The starting design, a 72-residue minibinder, lay with its first and third helices against a mostly helical patch of its target, a SLOG family protein from Streptomyces.

Target sequence: MKILVTGSRDWEDAATVERAIFHALYETKTAHRESVLIHGACPTGADAQAARYATAMGMHVLAVPAQWDRWGKSAGYIRNGEMIDLDPDVCLAFIRSRSRGASMTADLAEKAGIETRRVLA

Starting binder sequence: QSEKEKRKKQIEKLMDEFFDELMSIKTAEEFKKLKDKFRKIAEKVEDEDLMEFYKKLVSVGRKYFGGELLNQ

Here is the predicted structure of the unmutated complex.
């Protein structure tokens, strides 16, 4: 099972991120070791929290960094499309204060036909 | 300073302009016209990085504005 996590850089509630990932795996009866966490390689917020949880729980972790030096201001937009191209089974979006980046990734996932769950703070 | 640096900055400016224009449109018809404009510019400039950027940008834009207009 491939789980895409996106979220605000200032997301604080790690337990909510952890529970959402666990719940997605529980619903599908998927072992953590048989699953992949996909995230945008942000060093803070939901990405960092999800990556730490996935590592601790033995999930495979796939970080997809934006290439800011190569693509400039569009690097995040391109990186989000690359994550969608990995064909995640579910997108978990943790959005604080109407974050534009996290909302944009969730919108792309939804338009691509990926089951998308938004958690708002 | 170098001609290589000037060309790199020119390409980066084009990439940023493509992105800004893409973010300013709201309809699939606008996207199709913008895609054609970007393609012609990228083909004329003949820069490998700009052409790769164009393809990546269009791929994401296609996801956002709907694939049905691109199914010609």
């Amino acid at each position: 099972m491939k789980i895409l996590v996106t979220g605000s850089r200032d997301w604080e509630d790690a337990a909510t991120v952890e529970r959402a990932i666990f719940h997605a795996l529980y619903e599908t009866k998927t072992a953590h070791r048989e699953s992949v966490l996909i995230h945008g390689a942000c060093p803070t917020g939901a990405d960092a929290q999800a990556a730490r949880y996935a590592t601790a729980m033995g999930m495979h972790v796939l970080a997809v960094p934006a290439q800011w030096d190569r693509w400039g201001k569009s690097a995040g937009y391109i990186r989000n499309g690359e994550m969608i191209d990995l064909d995640p089974d579910v997108c978990l979006a943790f959005i604080r204060s109407r974050s534009r980046g996290a909302s944009m990734t969730a919108d792309l996932a939804e338009k691509a036909g990926i089951e998308t769950r938004r958690v708002l703070a | 300073q170098s001609e290589k640096e000037k060309r790199k900055k020119q390409i980066e400016k084009l990439m940023d302009e493509f992105f800004d224009e893409l973010m300013s449109i709201k309809t699939a018809e606008e996207f199709k016209k913008l895609k054609d404009k970007f393609r012609k510019i990228a083909e004329k400039v003949e820069d490998e990085d700009l052409m790769e950027f164009y393809k990546k940008l269009v791929s994401v834009g296609r996801k956002y504005f709907g694939g049905e207009l691109l199914n010609q």

All structures and binding effects described here were inferred by computation, not observed experimentally.

Binder residues Phe19 and Phe53 together covered target Trp71, Lys73, Ser74, Tyr77 and Ile78. Around them, binder acids paired with target Arg70 and Lys73, and binder lysines with target Glu82 and Asp85. Each candidate was made by mutating the reference, the best binder up to that point, and was compared with it.

## Candidate 1

The likely effect of Asp49→Gly, Glu52→Lys and Phe53→Asp was a drop in predicted binding. Both original salt bridges to target Arg70 disappeared. Asp53 formed a replacement but lacked the phenyl ring's contacts with target Ser74 and Ile78, and binder Met15 left target Trp71. One new charge pair apparently could not compensate.

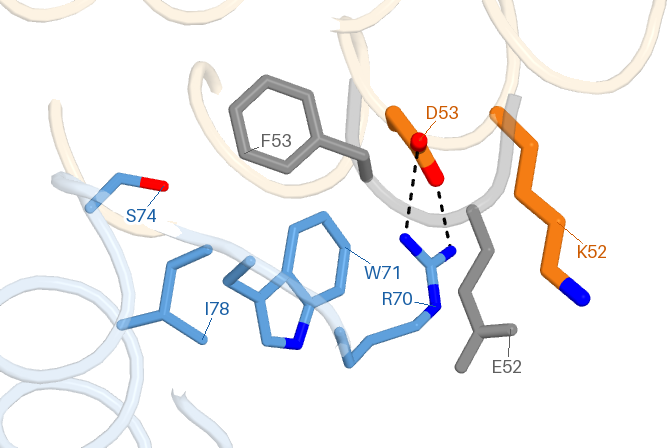
Phe53→Asp and Glu52→Lys near target Arg70 and Trp71, with old side chains gray, new ones orange and target residues blue. Each close-up shows one of several predicted models, with close polar atoms joined by dashes; only those that persist from model to model count as bonds in the text.

## Candidate 2

For predicted binding, Phe19→Asp with Leu57→His was severely detrimental. Both original side chains had rested against target Tyr77, and polar replacements probably suited its ring poorly. The candidate could not be placed reliably, so its contacts were unknown.

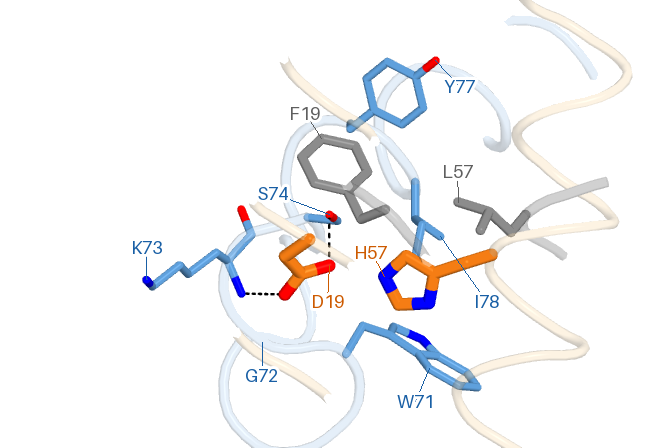
Phe19→Asp and Leu57→His near target Lys73, Ser74 and Tyr77.

## Candidate 3

With Ser24→Lys and Val60→Thr, the interface was modelled to bind better. Position 24 made no lasting contact in either form. Threonine, similar to valine in size, stayed against target Tyr77 and Gly81 but left Leu108, while binder Lys63 reached target Gly81. These small changes did not clearly explain the gain. Both mutations were carried forward.

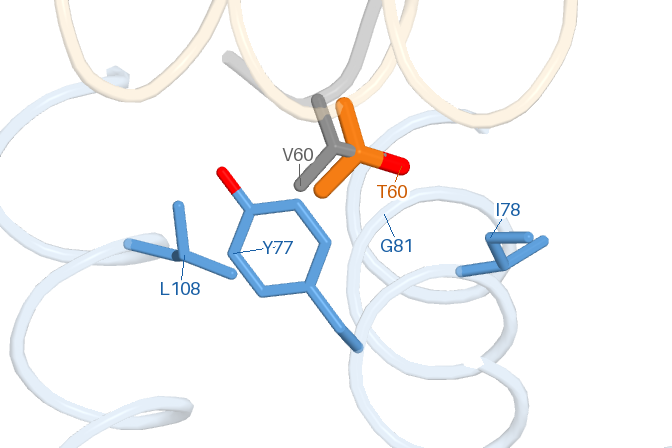
Val60→Thr near target Tyr77, Gly81 and Leu108.

## Candidate 4

Phe19→Gln, Lys56→Asn and Tyr64→Ile were expected to weaken binding greatly, and no dependable complex emerged. They removed two aromatic rings, one against target Tyr77 and one against Leu108, along with the salt bridge to target Glu82. Any of these losses could have contributed.

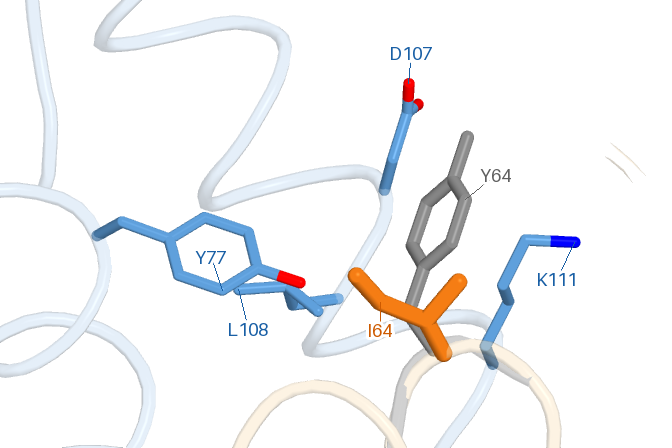
Tyr64→Ile, superimposed on the earlier pose, near target Leu108 and Lys111.

## Candidate 5

In terms of computed binding, Lys56→Asn with Thr60→Gln was highly damaging, leaving the binder's placement uncertain. Asparagine lacked the length and charge with which lysine had engaged target Trp71, Ile78 and Glu82. Glutamine may also have been too long for the space over target Gly81.

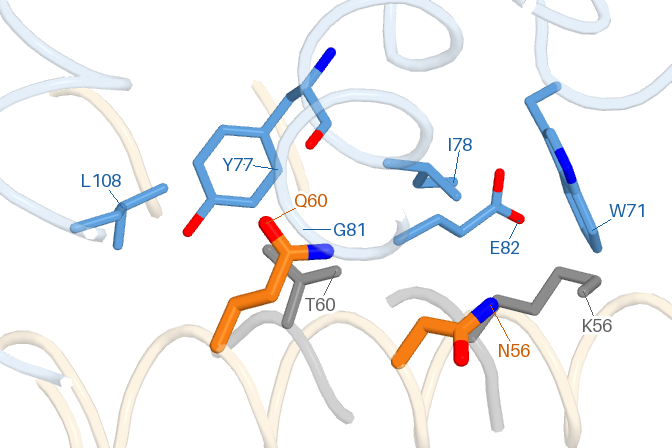
Thr60→Gln and Lys56→Asn near target Ile78, Gly81 and Glu82.

## Candidate 6

The candidate bearing Phe19→Pro, Phe53→Ile and Leu57→Gln was predicted to bind far worse, with no trustworthy bound arrangement. All three positions had supplied hydrophobic contact around target Tyr77 and Ile78, and proline could additionally have distorted the binder's first helix.

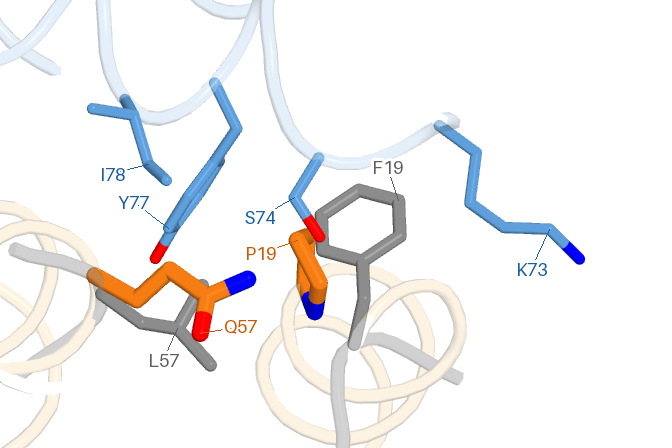
Phe19→Pro and Leu57→Gln, overlaid on the earlier pose, near target Tyr77 and Ile78.

## Candidate 7

Asp49→Ser and Lys63→Ser were expected to make binding much weaker. Salt bridges to target Arg70 and Asp85 vanished, as did the lysine's contacts with target Gly81, Ile84 and Leu108. The serines only grazed the target, suggesting that they were too small to secure the ends of the site.

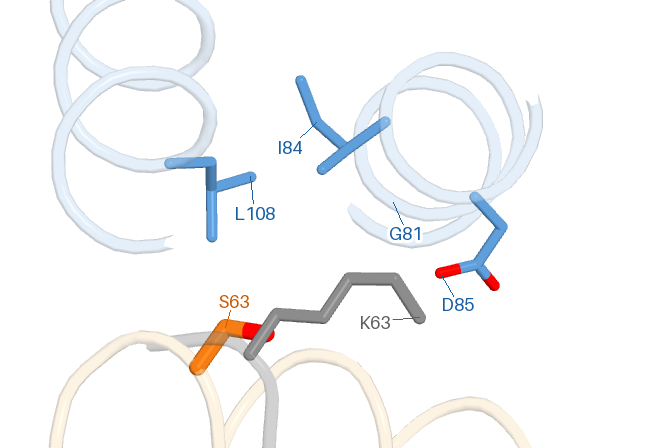
Lys63→Ser near target Ile84, Asp85 and Leu108.

## Candidate 8

As far as modelled binding went, Met15→Lys, Asp20→Ser and Tyr64→Phe were detrimental. Position 15 lost target Trp71, and position 20 its salt bridge to target Lys73, although binder Asp16 took over that pairing. Phe64 moved toward target Tyr77 and Gly81, while several neighbouring contacts lapsed. No single cause could be isolated.

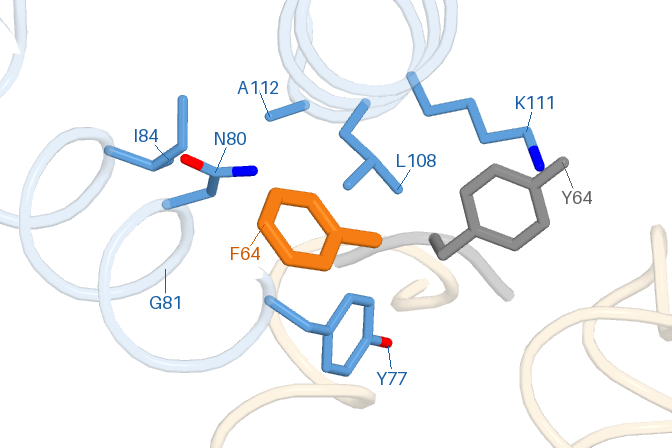
Tyr64→Phe near target Tyr77, Gly81, Leu108 and Lys111.

## Candidate 9

With Asp49→Glu, Ser59→Arg and Lys63→Ile, the interface was predicted to bind better. The longer Glu49 kept the bridge to target Arg70 and also reached Trp71. Arg59 took over pairing with target Asp85, while Ile63 settled against nonpolar target Ile84, Leu108 and Ala112. Dividing the lysine's two roles plausibly helped, and this candidate became the reference.

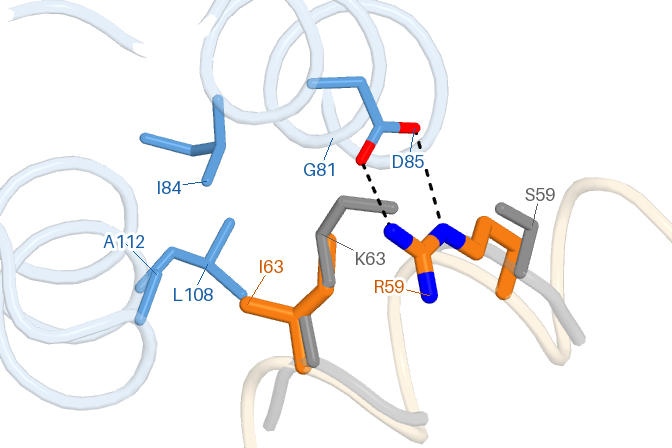
Lys63→Ile and Ser59→Arg near target Ile84, Asp85 and Leu108.

## Candidate 10

Together, Phe19→Gln, Phe53→Asn and Arg59→Asn were expected to weaken binding. Gln19 kept the same target neighbours, Asn53 lost target Ile78 but hydrogen-bonded to Ser74, and the bridge to target Asp85 became a hydrogen bond. Despite added contacts elsewhere, amides seemed poor substitutes for aromatic surface and charge.

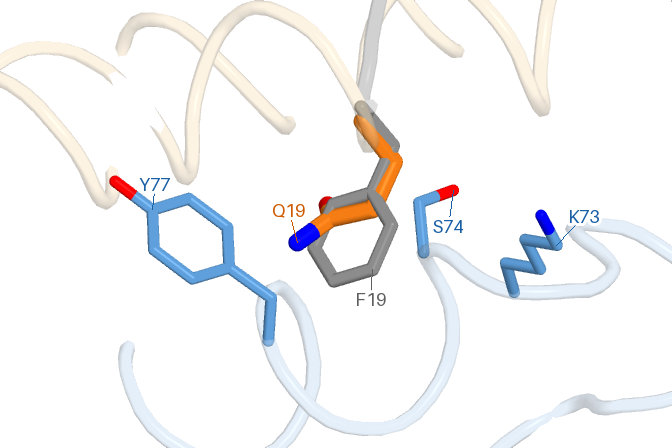
Phe19→Gln near target Lys73, Ser74 and Tyr77.

## Candidate 11

For computed binding, Asp16→Asn, Phe19→Gly and Arg59→Lys were very harmful. Asn16 still met target Lys73 and Lys59 still paired with target Asp85, but Gly19 merely brushed target Ser74. The missing ring was therefore the likeliest cause, though it was not tested alone.

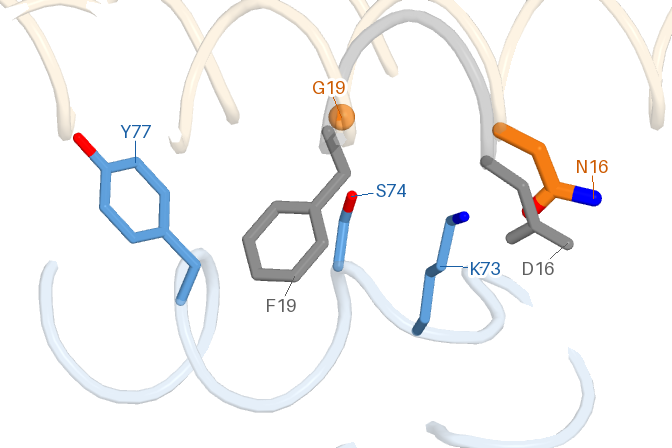
Phe19→Gly and Asp16→Asn near target Lys73, Ser74 and Tyr77.

## Candidate 12

The candidate with Asp16→Ser, Leu22→Val and Glu49→Arg was modelled to bind worse. Ser16 hydrogen-bonded to target Lys73, and Val22 remained on target Tyr77. Arg49 still touched target Trp71 but replaced the acidic partner of target Arg70 with a like charge, probably the main cost.

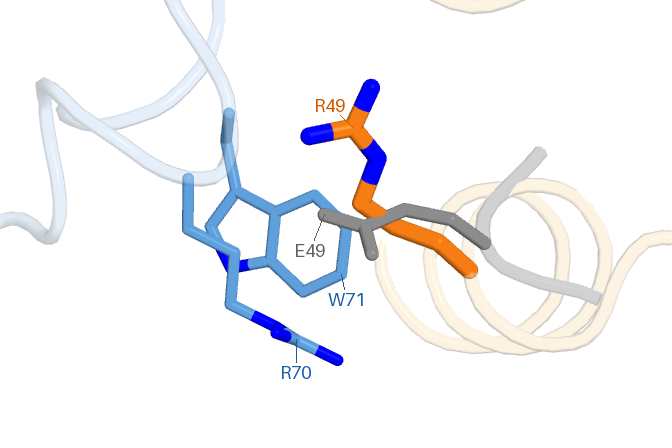
Glu49→Arg near target Arg70 and Trp71.

## Candidate 13

Asp20→Glu, Glu52→Leu and Tyr64→Gln were expected to strengthen binding. Glu20 preserved the bridge to target Lys73. Glu52 had by now contacted only target Trp71, which nonpolar leucine presumably suited better. Gln64 gave up target Asp107, kept Leu108 and gained a hydrogen bond to Tyr77, while binder Ile63 lost target Ala112. All three mutations entered the reference.

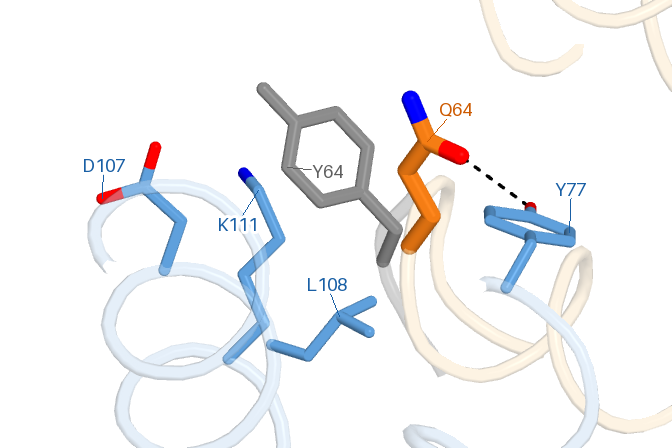
Tyr64→Gln near target Tyr77, Asp107 and Leu108.

## Candidate 14

As regards predicted binding, Val58→Thr, Gly61→Ala and Gly67→Glu were roughly neutral. Positions 58 and 67 had no persistent target partner before or after, and position 61 hydrogen-bonded to target Tyr77 through its backbone with either residue. The reference was unchanged.

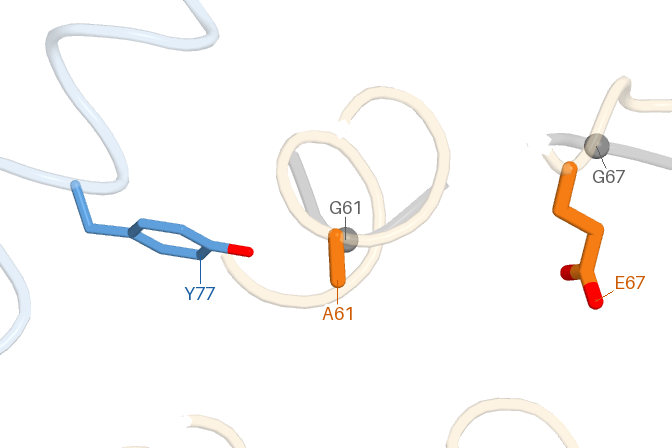
Gly61→Ala and Gly67→Glu, shown with target Tyr77.

## Candidate 15

With Met15→Ile, Lys33→Ala and Gly66→Ser, computed binding was far worse, and the complex could not be modelled with confidence. Only Met15 had steadily touched the target, at Trp71. Branched isoleucine may have fitted badly, or the other mutations may have disturbed the binder's fold; the contacts could not distinguish these.

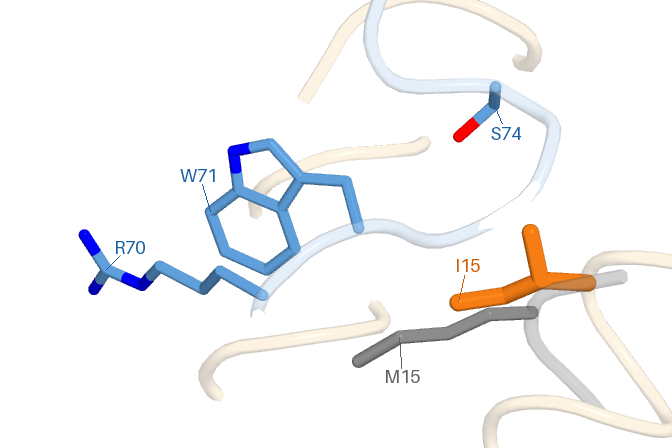
Met15→Ile, superimposed on the earlier pose, near target Arg70, Trp71 and Ser74.

## Candidate 16

Glu20→Lys, Leu52→Met and Leu57→Met were predicted to weaken binding sharply. The binder shifted, and these positions lost target Lys73, Trp71 and Tyr77, respectively. Binder Asp16 also parted from target Lys73. Repulsion between that lysine and the new Lys20 may have encouraged the movement.

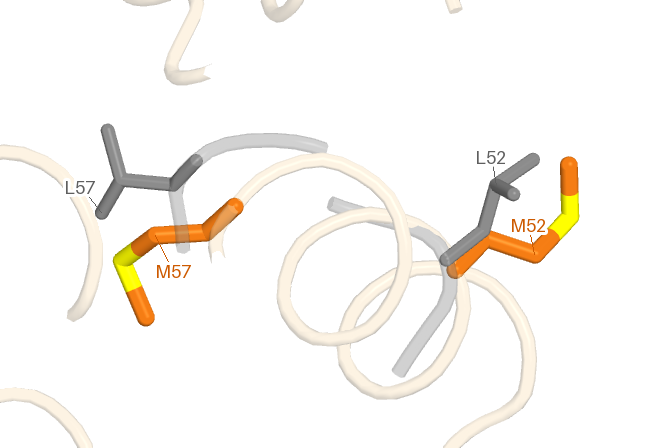
Leu57→Met and Leu52→Met, with the old binder overlaid on the new pose and no target residue near enough to draw.

## The resulting design

Candidate 13 was the best overall, combining its mutations with those of candidates 3 and 9. Its interface was modelled confidently, and it was predicted to bind far better than the starting design.

Final binder sequence: QSEKEKRKKQIEKLMDEFFEELMKIKTAEEFKKLKDKFRKIAEKVEDEELMLFYKKLVRTGRIQFGGELLNQ

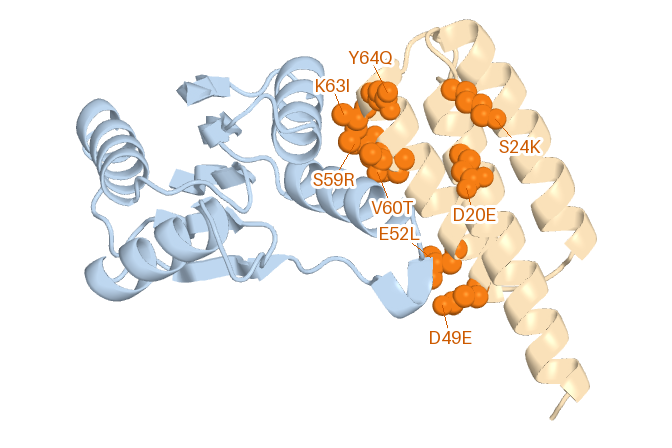
The final complex, with the target pale blue, the binder pale orange and side chains that differ from the start as orange spheres.

Because mutations came in groups, preferences at single positions remained inferences. The predictions favored a hydrophobic centre over target Trp71, Tyr77 and Ile78, built on binder Phe19 and Phe53 and supported by Met15, Leu22, Met23, Leu52 and Leu57. Toward target Leu108, they favored compact threonine at binder position 60, nonpolar isoleucine at 63 and a glutamine at 64 able to hydrogen-bond to target Tyr77.

At the rim they favored complementary charge: acids at binder positions 20 and 49 for target Lys73 and Arg70, and long basic side chains at 56 and 59 for target Glu82 and Asp85. They argued against reversing those acidic charges, shortening the side chains at 56 or 63 to small polar ones, and replacing the central aromatic rings with polar residues, glycine or proline.